# Reshaping a minibinder for a MarR family regulator

Let's begin with a histidine. It sat in a loop of our target, a MarR family winged helix-turn-helix transcriptional regulator from Gammaproteobacteria, and both contacting helices of a 77-residue minibinder leaned against it. Every structure and every outcome here came from computational prediction, with nothing measured at the bench.

The target sequence: MNVSSVDNNEELIIQQLLTRPGFMMRRGFHEVRNYFETACSETGLTAQQYDVLYVLSFVPHMLQTSIGHFLTLDKSTTALVIKKLETKGHIERKTLASDSRQRVVRLTAQGHEVLEQAADAAQGSQQVVKDILGDRDYRQLLKLLAKLVNALDYQRNLAADPWDED

The starting binder: PKESIKELKKLLKKLVKLQKGGSDGESKEEIFEALEQLRIELVIIAVDYEDDEDIREEASELIEEADKAQKEIWDKA

A model of the two together, with the target as the first chain:
């Protein structure tokens, strides 16, 4: 359909953005994150800070770079989040060797406590999303996102040459 | 799933031996990273087969052994 050129450029742009799954997923992520952070405001944790602590509750000693990859965070964001958690006393960092740039991270006892304080609010925030979508659509959303992520990750791995790694 | 655990157990034994033996050919960072990946795979197996008590228990035992090895590297760092 031809969109009128005068004074309709904004509507065309909006229509194009609304059909793009990357744009819509980013908007959805932003809204869910903001809801979570409001629900957990008493803990002082951002959503990214919570996610780091949550992963560490399953994998007690983890490379900083692996945390970033696991949570789909770039290197600078990962470093900033982990530094803020360390300053708050929720995690501890070490290097494994004197001249290594690799950092290993683990939860402190205080980190465990703040994660527990956030747990009820985090679960409640997730339940609100479930209530909005209904159980069937919630499960379907997760299934479709996993299908997309796994397919795109598989394509990226096929492009990688195992012989070009170390 | 039992073959996957068998292969992971073999790899874990190799990594623990390298970690304790003063890993001449590999850095402690490489051993730590391999232990981390192995632990993640075991957690996935334990979740995927939670209804199989034998698989879940064996995966859990290997997870604890990997964590101990990583903790020893952490403590010495």
């Amino acid at each position: 359909m031809n969109v009128s050129s005068v004074d309709n450029n904004e509507e065309l742009i909006i229509q194009q953005l609304l059909t793009r799954p990357g744009f819509m997923m980013r908007r959805g992520f932003h809204e869910v994150r903001n809801y979570f952070e409001t629900a957990c405001s008493e803990t002082g944790l951002t959503a990214q800070q919570y996610d780091v602590l949550y992963v560490l509750s399953f994998v007690p000693h983890m490379l900083q770079t692996s945390i970033g990859h696991f949570l789909t965070l770039d290197k600078s964001t990962t470093a900033l989040v982990i530094k803020k958690l360390e300053t708050k006393g929720h995690i501890e960092r070490k290097t494994l060797a004197s001249d290594s740039r690799q950092r290993v991270v683990r939860l402190t006892a205080q980190g465990h406590e703040v994660l527990e304080q956030a747990a009820d609010a985090a679960q409640g925030s997730q339940q609100v999303v479930k209530d909005i979508l209904g159980d069937r659509d919630y499960r379907q959303l997760l299934k479709l996102l996993a299908k997309l992520v796994n397919a795109l990750d598989y394509q990226r791995n096929l492009a990688a040459d195992p012989w070009d790694e170390d | 799933p039992k073959e996957s655990i068998k292969e992971l157990k073999k790899l874990l034994k190799k990594l623990v031996k390298l970690q304790k033996g003063g890993s001449d050919g590999e850095s402690k960072e490489e051993i730590f990273e391999a232990l981390e990946q192995l632990r993640i795979e075991l957690v996935i197996i334990a979740v995927d087969y939670e209804d199989d008590e034998d698989i879940r228990e064996e995966a859990s035992e290997l997870i604890e052994e990997a964590d101990k090895a990583q903790k020893e590297i952490w403590d010495k760092a």

That histidine was His61. From the binder's second helix, Phe32 lay against it and its neighbors, Glu36 hydrogen-bonded to the target's Ser66 and Leu63 backbone, and Arg39 reached the backbone of the target's Phe58. From the third helix, Lys71 and Trp74 also met His61, with Trp74 extending across the target's strands at residues 92–94 and 104–106.

## Trial 1: Position 32

The first replacement was F32W, and the modelled interface deteriorated. The binder's Phe32 had nestled among the target's His61, Met62, Leu63, Leu96 and Val104, a largely nonpolar patch. With tryptophan, the binder could no longer be placed reliably. Perhaps the double ring was too bulky for that space. The starting design stayed.

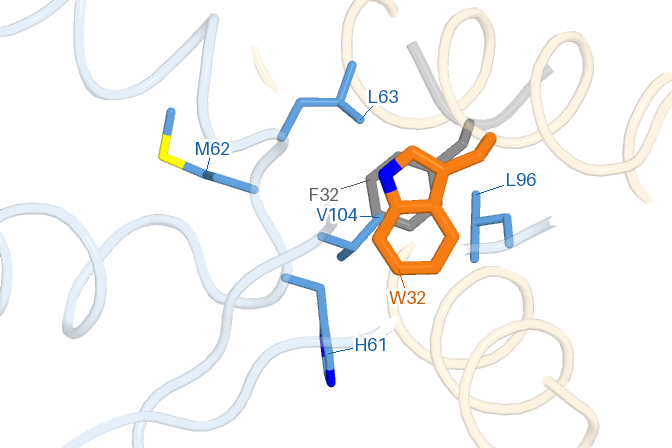
F32W beside the target's His61, Met62, Leu63, Leu96 and Val104, with the old side chain in gray, the new one in orange and target residues in blue. Only one of the repeated predictions is pictured each time, with dashes for its possible hydrogen bonds; a bond that most other predictions lack is treated as absent in the text.

## Trial 2: Position 16

Next came V16I, which was predicted to be neutral. This position lay in the binder's first helix, where neither valine nor isoleucine made lasting contact with the target. An extra methyl group there apparently mattered little, and it was not kept.

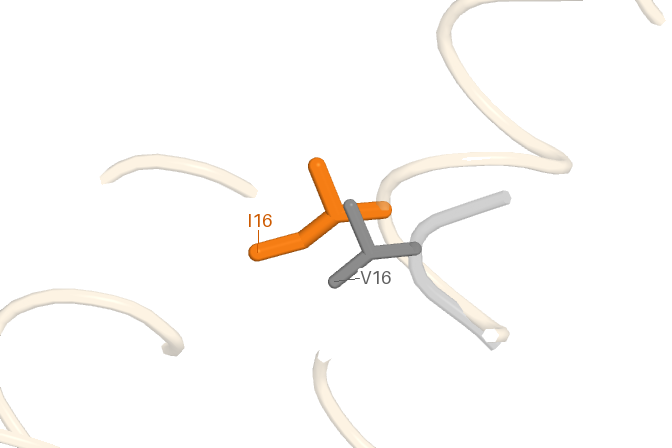
V16I, with no target residue near enough to be drawn.

## Trial 3: Positions 71 and 77

K71N and A77T went in together, and the pair scored below the starting design. Lys71 had rested on the target's His61, and Ala77, the binder's last residue, on the target's Leu96. The variant had no dependable docking arrangement. Asparagine lacks lysine's long hydrocarbon stem, and threonine may have brought a hydroxyl near a leucine, but we could not tell which mattered. Both were dropped.

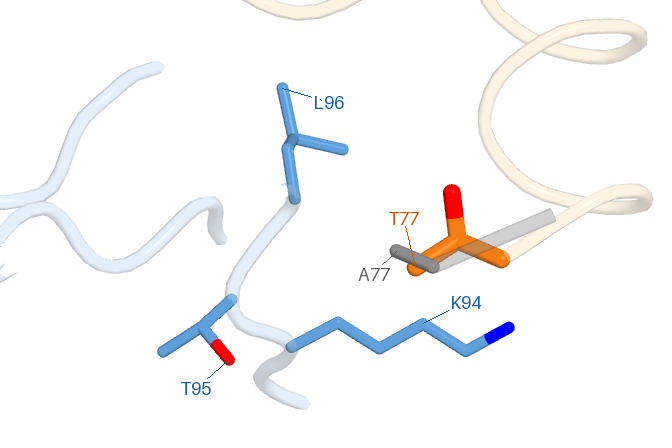
A77T near the target's Lys94, Thr95 and Leu96.

## Trial 4: Positions 28 and 32

Combining K28F with F32I was expected to hurt binding. In the binder's second helix, Lys28 had only grazed the target's Leu96, while Phe32 occupied the patch beside His61. Adding a ring at the edge and removing one from the middle left the binder's position uncertain. Either replacement could have been responsible, and neither was retained.

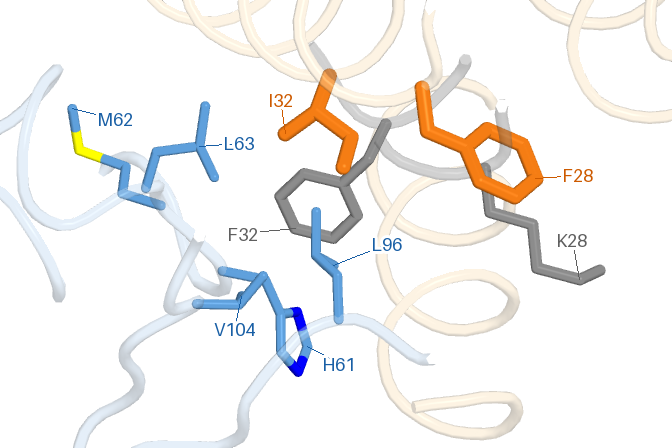
F32I and K28F with the target's His61, Met62, Leu63, Leu96 and Val104.

## Trial 5: Position 77

With A77I, the modelled interface improved. Alanine at the binder's tip had touched only the target's Leu96; isoleucine kept that contact and reached Lys94 as well. Remember that a lysine is hydrocarbon for most of its length, so a larger nonpolar side chain plausibly found more surface to cover here. This became the best design so far.

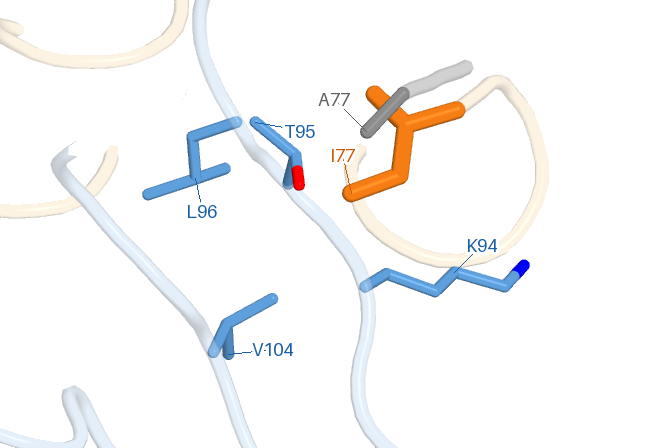
A77I alongside the target's Lys94, Thr95, Leu96 and Val104.

## Trial 6: Positions 39 and 71

R39W and K71D, made together, were predicted to be strongly deleterious. The binder's Arg39 had hydrogen-bonded to the target's Phe58 backbone and lain against Val59, while its Lys71 touched His61. No trustworthy complex emerged for the variant. A rigid tryptophan might have crowded the loop, or a short, negative aspartate might have been a poor substitute for lysine. We stayed with the A77I design.

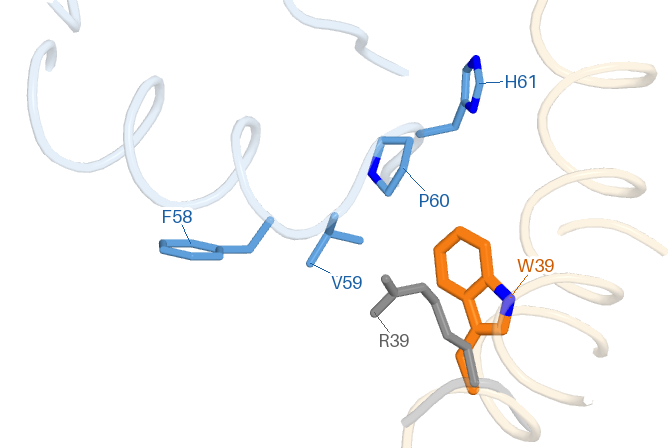
R39W near the target's Phe58, Val59, Pro60 and His61, with the variant superimposed on the earlier design's pose.

## Trial 7: Position 30

The charge reversal E30K scored below the best design so far. Here was a puzzle: neither residue at this spot in the binder's second helix touched the target consistently, and the binder's Gln70 even gained a hydrogen bond to the target's His61 backbone. The contacts did not explain the result. Glu30 stayed.

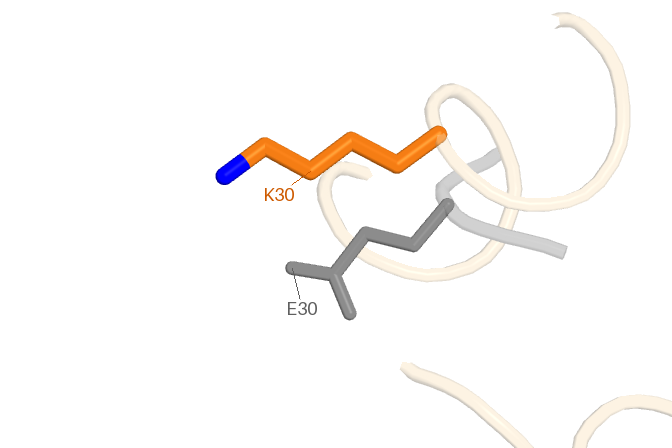
E30K, shown without target residues because none lay close enough.

## Trial 8: Positions 67 and 77

When D67I was paired with I77Q, the modelled interface deteriorated sharply. Asp67, in the binder's third helix, had sat against the target's Pro60, and Ile77 against Lys94 and Leu96. One position lost its charge, the other became polar, and the prediction no longer settled on a clear arrangement. This trial alone could not divide the blame, and both were discarded.

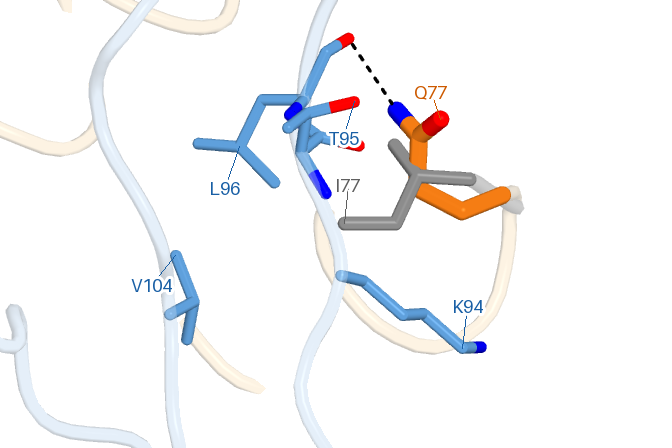
I77Q next to the target's Lys94, Thr95, Leu96 and Val104.

## Trial 9: Position 36

On its own, E36M was expected to hurt binding severely. The binder's Glu36 had packed against the target's Leu63 and hydrogen-bonded to both that residue's backbone and Ser66. Methionine offers similar length but is a poor hydrogen-bond acceptor, and with it the binder had no reliable placement. The likely lesson was that the carboxylate anchored this helix. Glu36 remained.

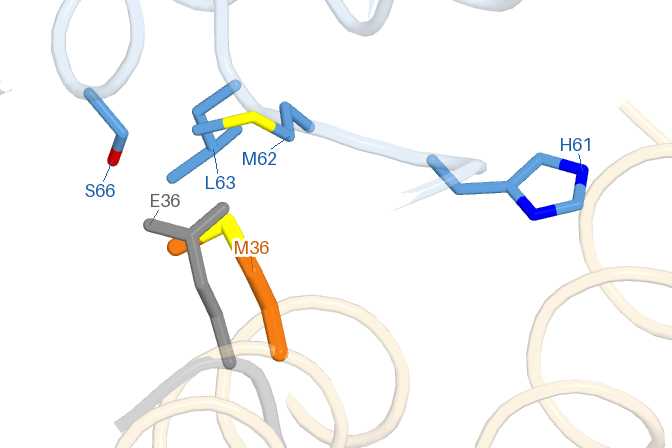
E36M with the target's His61, Met62, Leu63 and Ser66.

## Trial 10: Position 39

R39I was predicted to be beneficial. Look at what it gave up: the binder lost arginine's hydrogen bond to the target's Phe58 backbone, along with the contacts of its Glu29 with Gln102 and its Phe32 with Leu63. Isoleucine simply kept the packing against the target's Val59. A compact nonpolar residue may have suited that valine better than a long, charged one, although the contacts alone did not account for the gain. Ile39 was carried forward alongside Ile77.

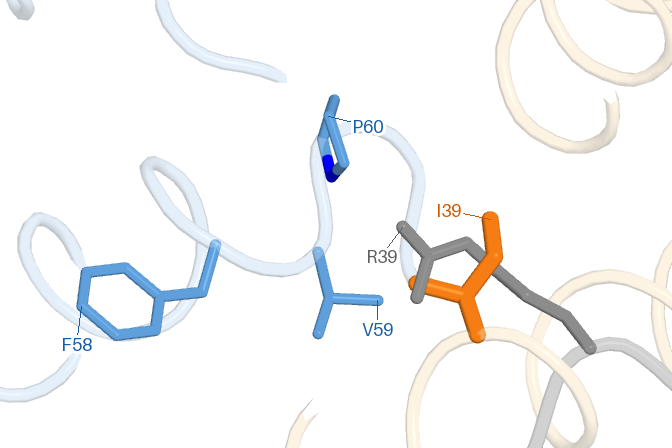
R39I beside the target's Phe58, Val59 and Pro60.

## Trial 11: Position 32

F32V scored about level with the best design so far. Phenylalanine had by now been resting on the target's His61 and Val104; valine met Leu63 instead, and the binder shifted. Its Lys28 gained contact with the target's Leu96 and its Glu29 bonded to Gln102, while its Glu33 left Leu63 and its Asp67 lost a hydrogen bond to His61. These exchanges seemed to balance, so a ring was not indispensable in this background. Phe32 nevertheless stayed.

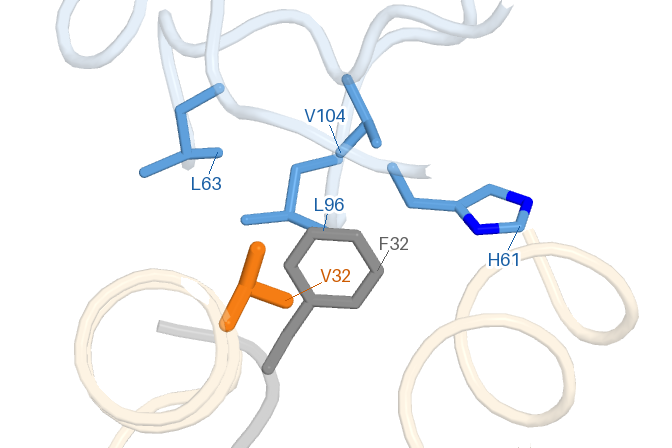
F32V among the target's His61, Leu63, Leu96 and Val104.

## Trial 12: Positions 67 and 70

Two leucines, D67L and Q70L, were together predicted to be deleterious. The binder's Asp67 had touched the target's Pro60 and hydrogen-bonded to His61, whereas Leu67 packed against Val59. Its Gln70 had rested on His61, whereas Leu70 only brushed that residue and Val59. The binder's second helix also gained contacts with the target's Leu96 and Gln102 but lost some with Met62 and Val59. A looser hold on the histidine was a plausible cause, and the pair was set aside.

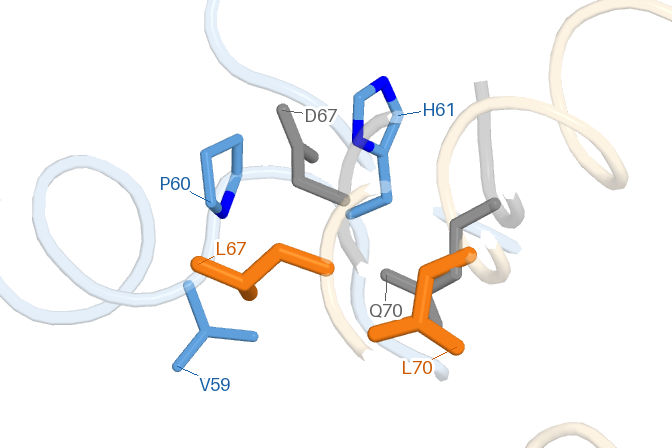
D67L and Q70L by the target's Val59, Pro60 and His61.

## Trial 13: Position 77

Made alone, I77Q scored below the best design so far. Isoleucine had been packing against the target's Lys94. Glutamine moved to Leu96, touching it and hydrogen-bonding to its backbone, and the binder's Lys28 bonded to that backbone too. Exposed hydrogen bonds compete with water, so they may have been worth less than the nonpolar contact. The milder loss than in trial 8 hinted that D67I had contributed there, though the backgrounds differed. Ile77 was retained.

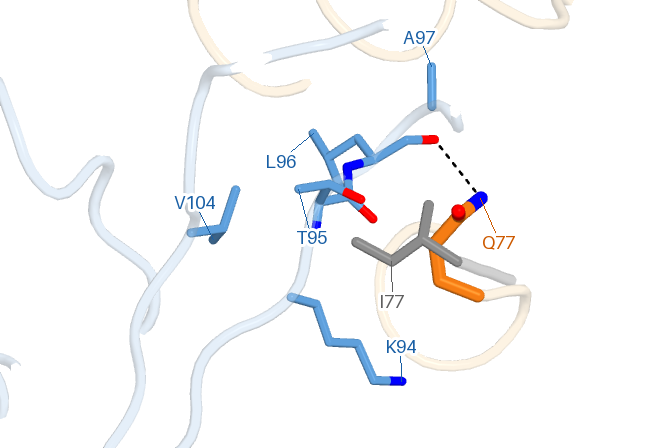
I77Q with the target's Lys94, Thr95, Leu96, Ala97 and Val104.

## Trial 14: Positions 33 and 77

Under E33A plus I77H, the modelled interface deteriorated. The binder's Glu33 had lain on the target's Leu63 and hydrogen-bonded to Gln102; alanine scarcely reached Leu63. His77 behaved much like glutamine, leaving the target's Lys94 to pack and bond at Leu96. New contacts from the binder's Glu29 to Gln102 and Ile73 to Leu96 apparently did not compensate. Either replacement could have been costly, and neither survived.

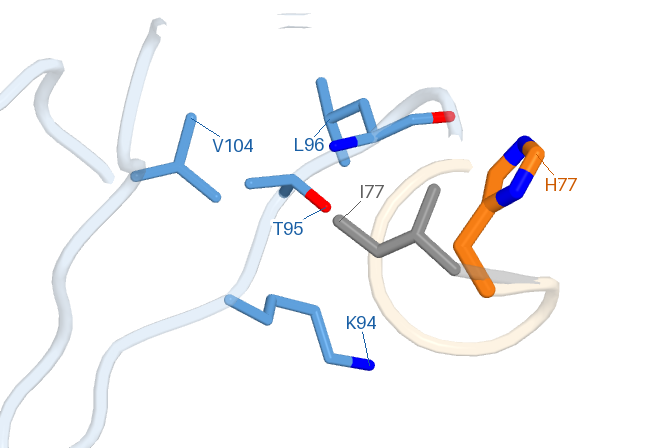
I77H near the target's Lys94, Thr95, Leu96 and Val104.

## Trial 15: Positions 43 and 70

V43H together with Q70M was expected to help. The binder's Val43 had hardly reached the target's Phe58 and Val59, but histidine packed against Phe58 and hydrogen-bonded to its backbone, as Arg39 once had. Met70, flexible and unbranched, kept glutamine's contact with the target's His61. The binder's Phe32 also regained the target's Met62 and Leu63, and its Glu29 regained Gln102. His43 offered a tempting explanation, but neither replacement was tested alone. Both entered the best design so far.

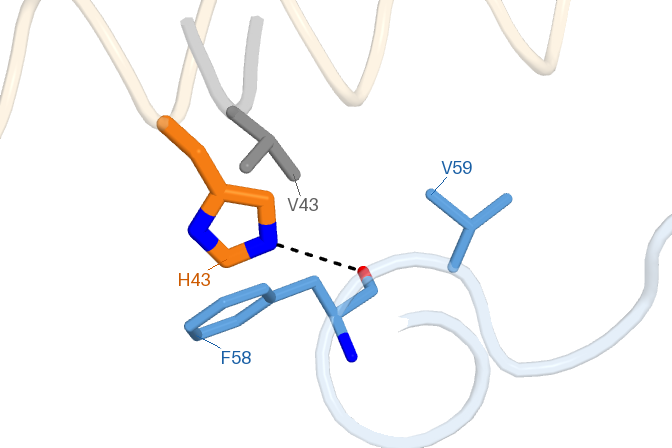
V43H next to the target's Phe58 and Val59.

## Trial 16: Positions 33 and 67

E33F with D67L scored far below the best design so far. The binder's Glu33 had packed against the target's Leu63, and its Asp67 had touched Pro60 and bonded to His61. With both acids gone, the binder could not be positioned with any certainty. D67L had still allowed a defined complex in trial 12, so the bulky Phe33 may have added to the trouble, though other positions differed too. Neither was kept.

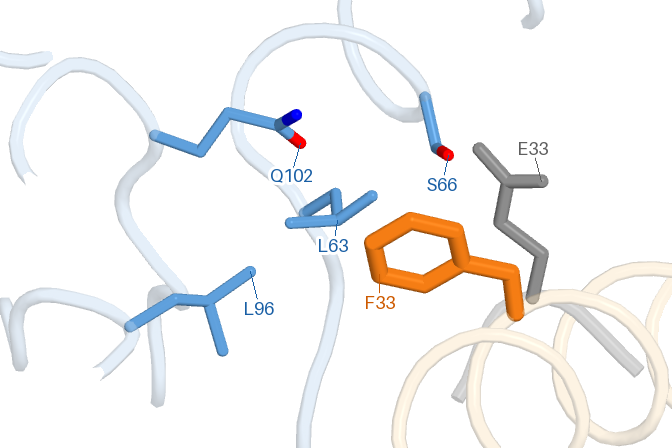
E33F with the target's Leu63, Ser66, Leu96 and Gln102.

## The resulting design

The best design overall came from trial 15 and carried R39I, V43H, Q70M and A77I. It scored far above the start, and its interface was predicted with confidence.

Its sequence: PKESIKELKKLLKKLVKLQKGGSDGESKEEIFEALEQLIIELHIIAVDYEDDEDIREEASELIEEADKAMKEIWDKI

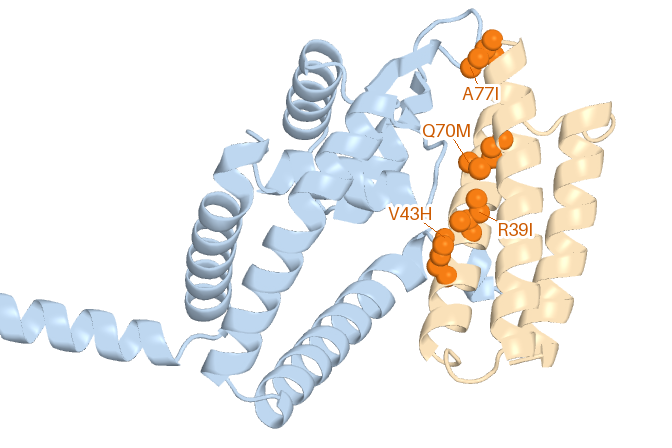
The whole final complex, with the target in pale blue, the binder in pale orange and the side chains that differ from the start as orange spheres.

## What this target wanted from a binder

The predictions favored a hydrogen-bond acceptor, glutamate, at binder position 36, facing the target's Ser66 and Leu63 backbone. They favored isoleucine at 39 against the target's Val59, and isoleucine at 77 against its Lys94 and Leu96. His43 at the target's Phe58 and Met70 at its His61 were favored as a pair.

Around the target's His61, the predictions supported keeping the binder's Asp67 and Lys71, and nearby its Glu33, although these were only ever changed in combination. Binder position 32 accepted phenylalanine or, with a shift, valine. The binder's Trp74 spanned His61 and the strands, and its Ile40 met the target's Val59 and Phe70, but neither was ever varied.

The things to avoid, by these predictions, were tryptophan at binder position 32, methionine at 36, lysine at 30 and, probably, polar residues at 77. Extra hydrogen bonds did not guarantee a better modelled interface: the target seemed to favor polar partners at Ser66 and His61, with nonpolar packing on either side.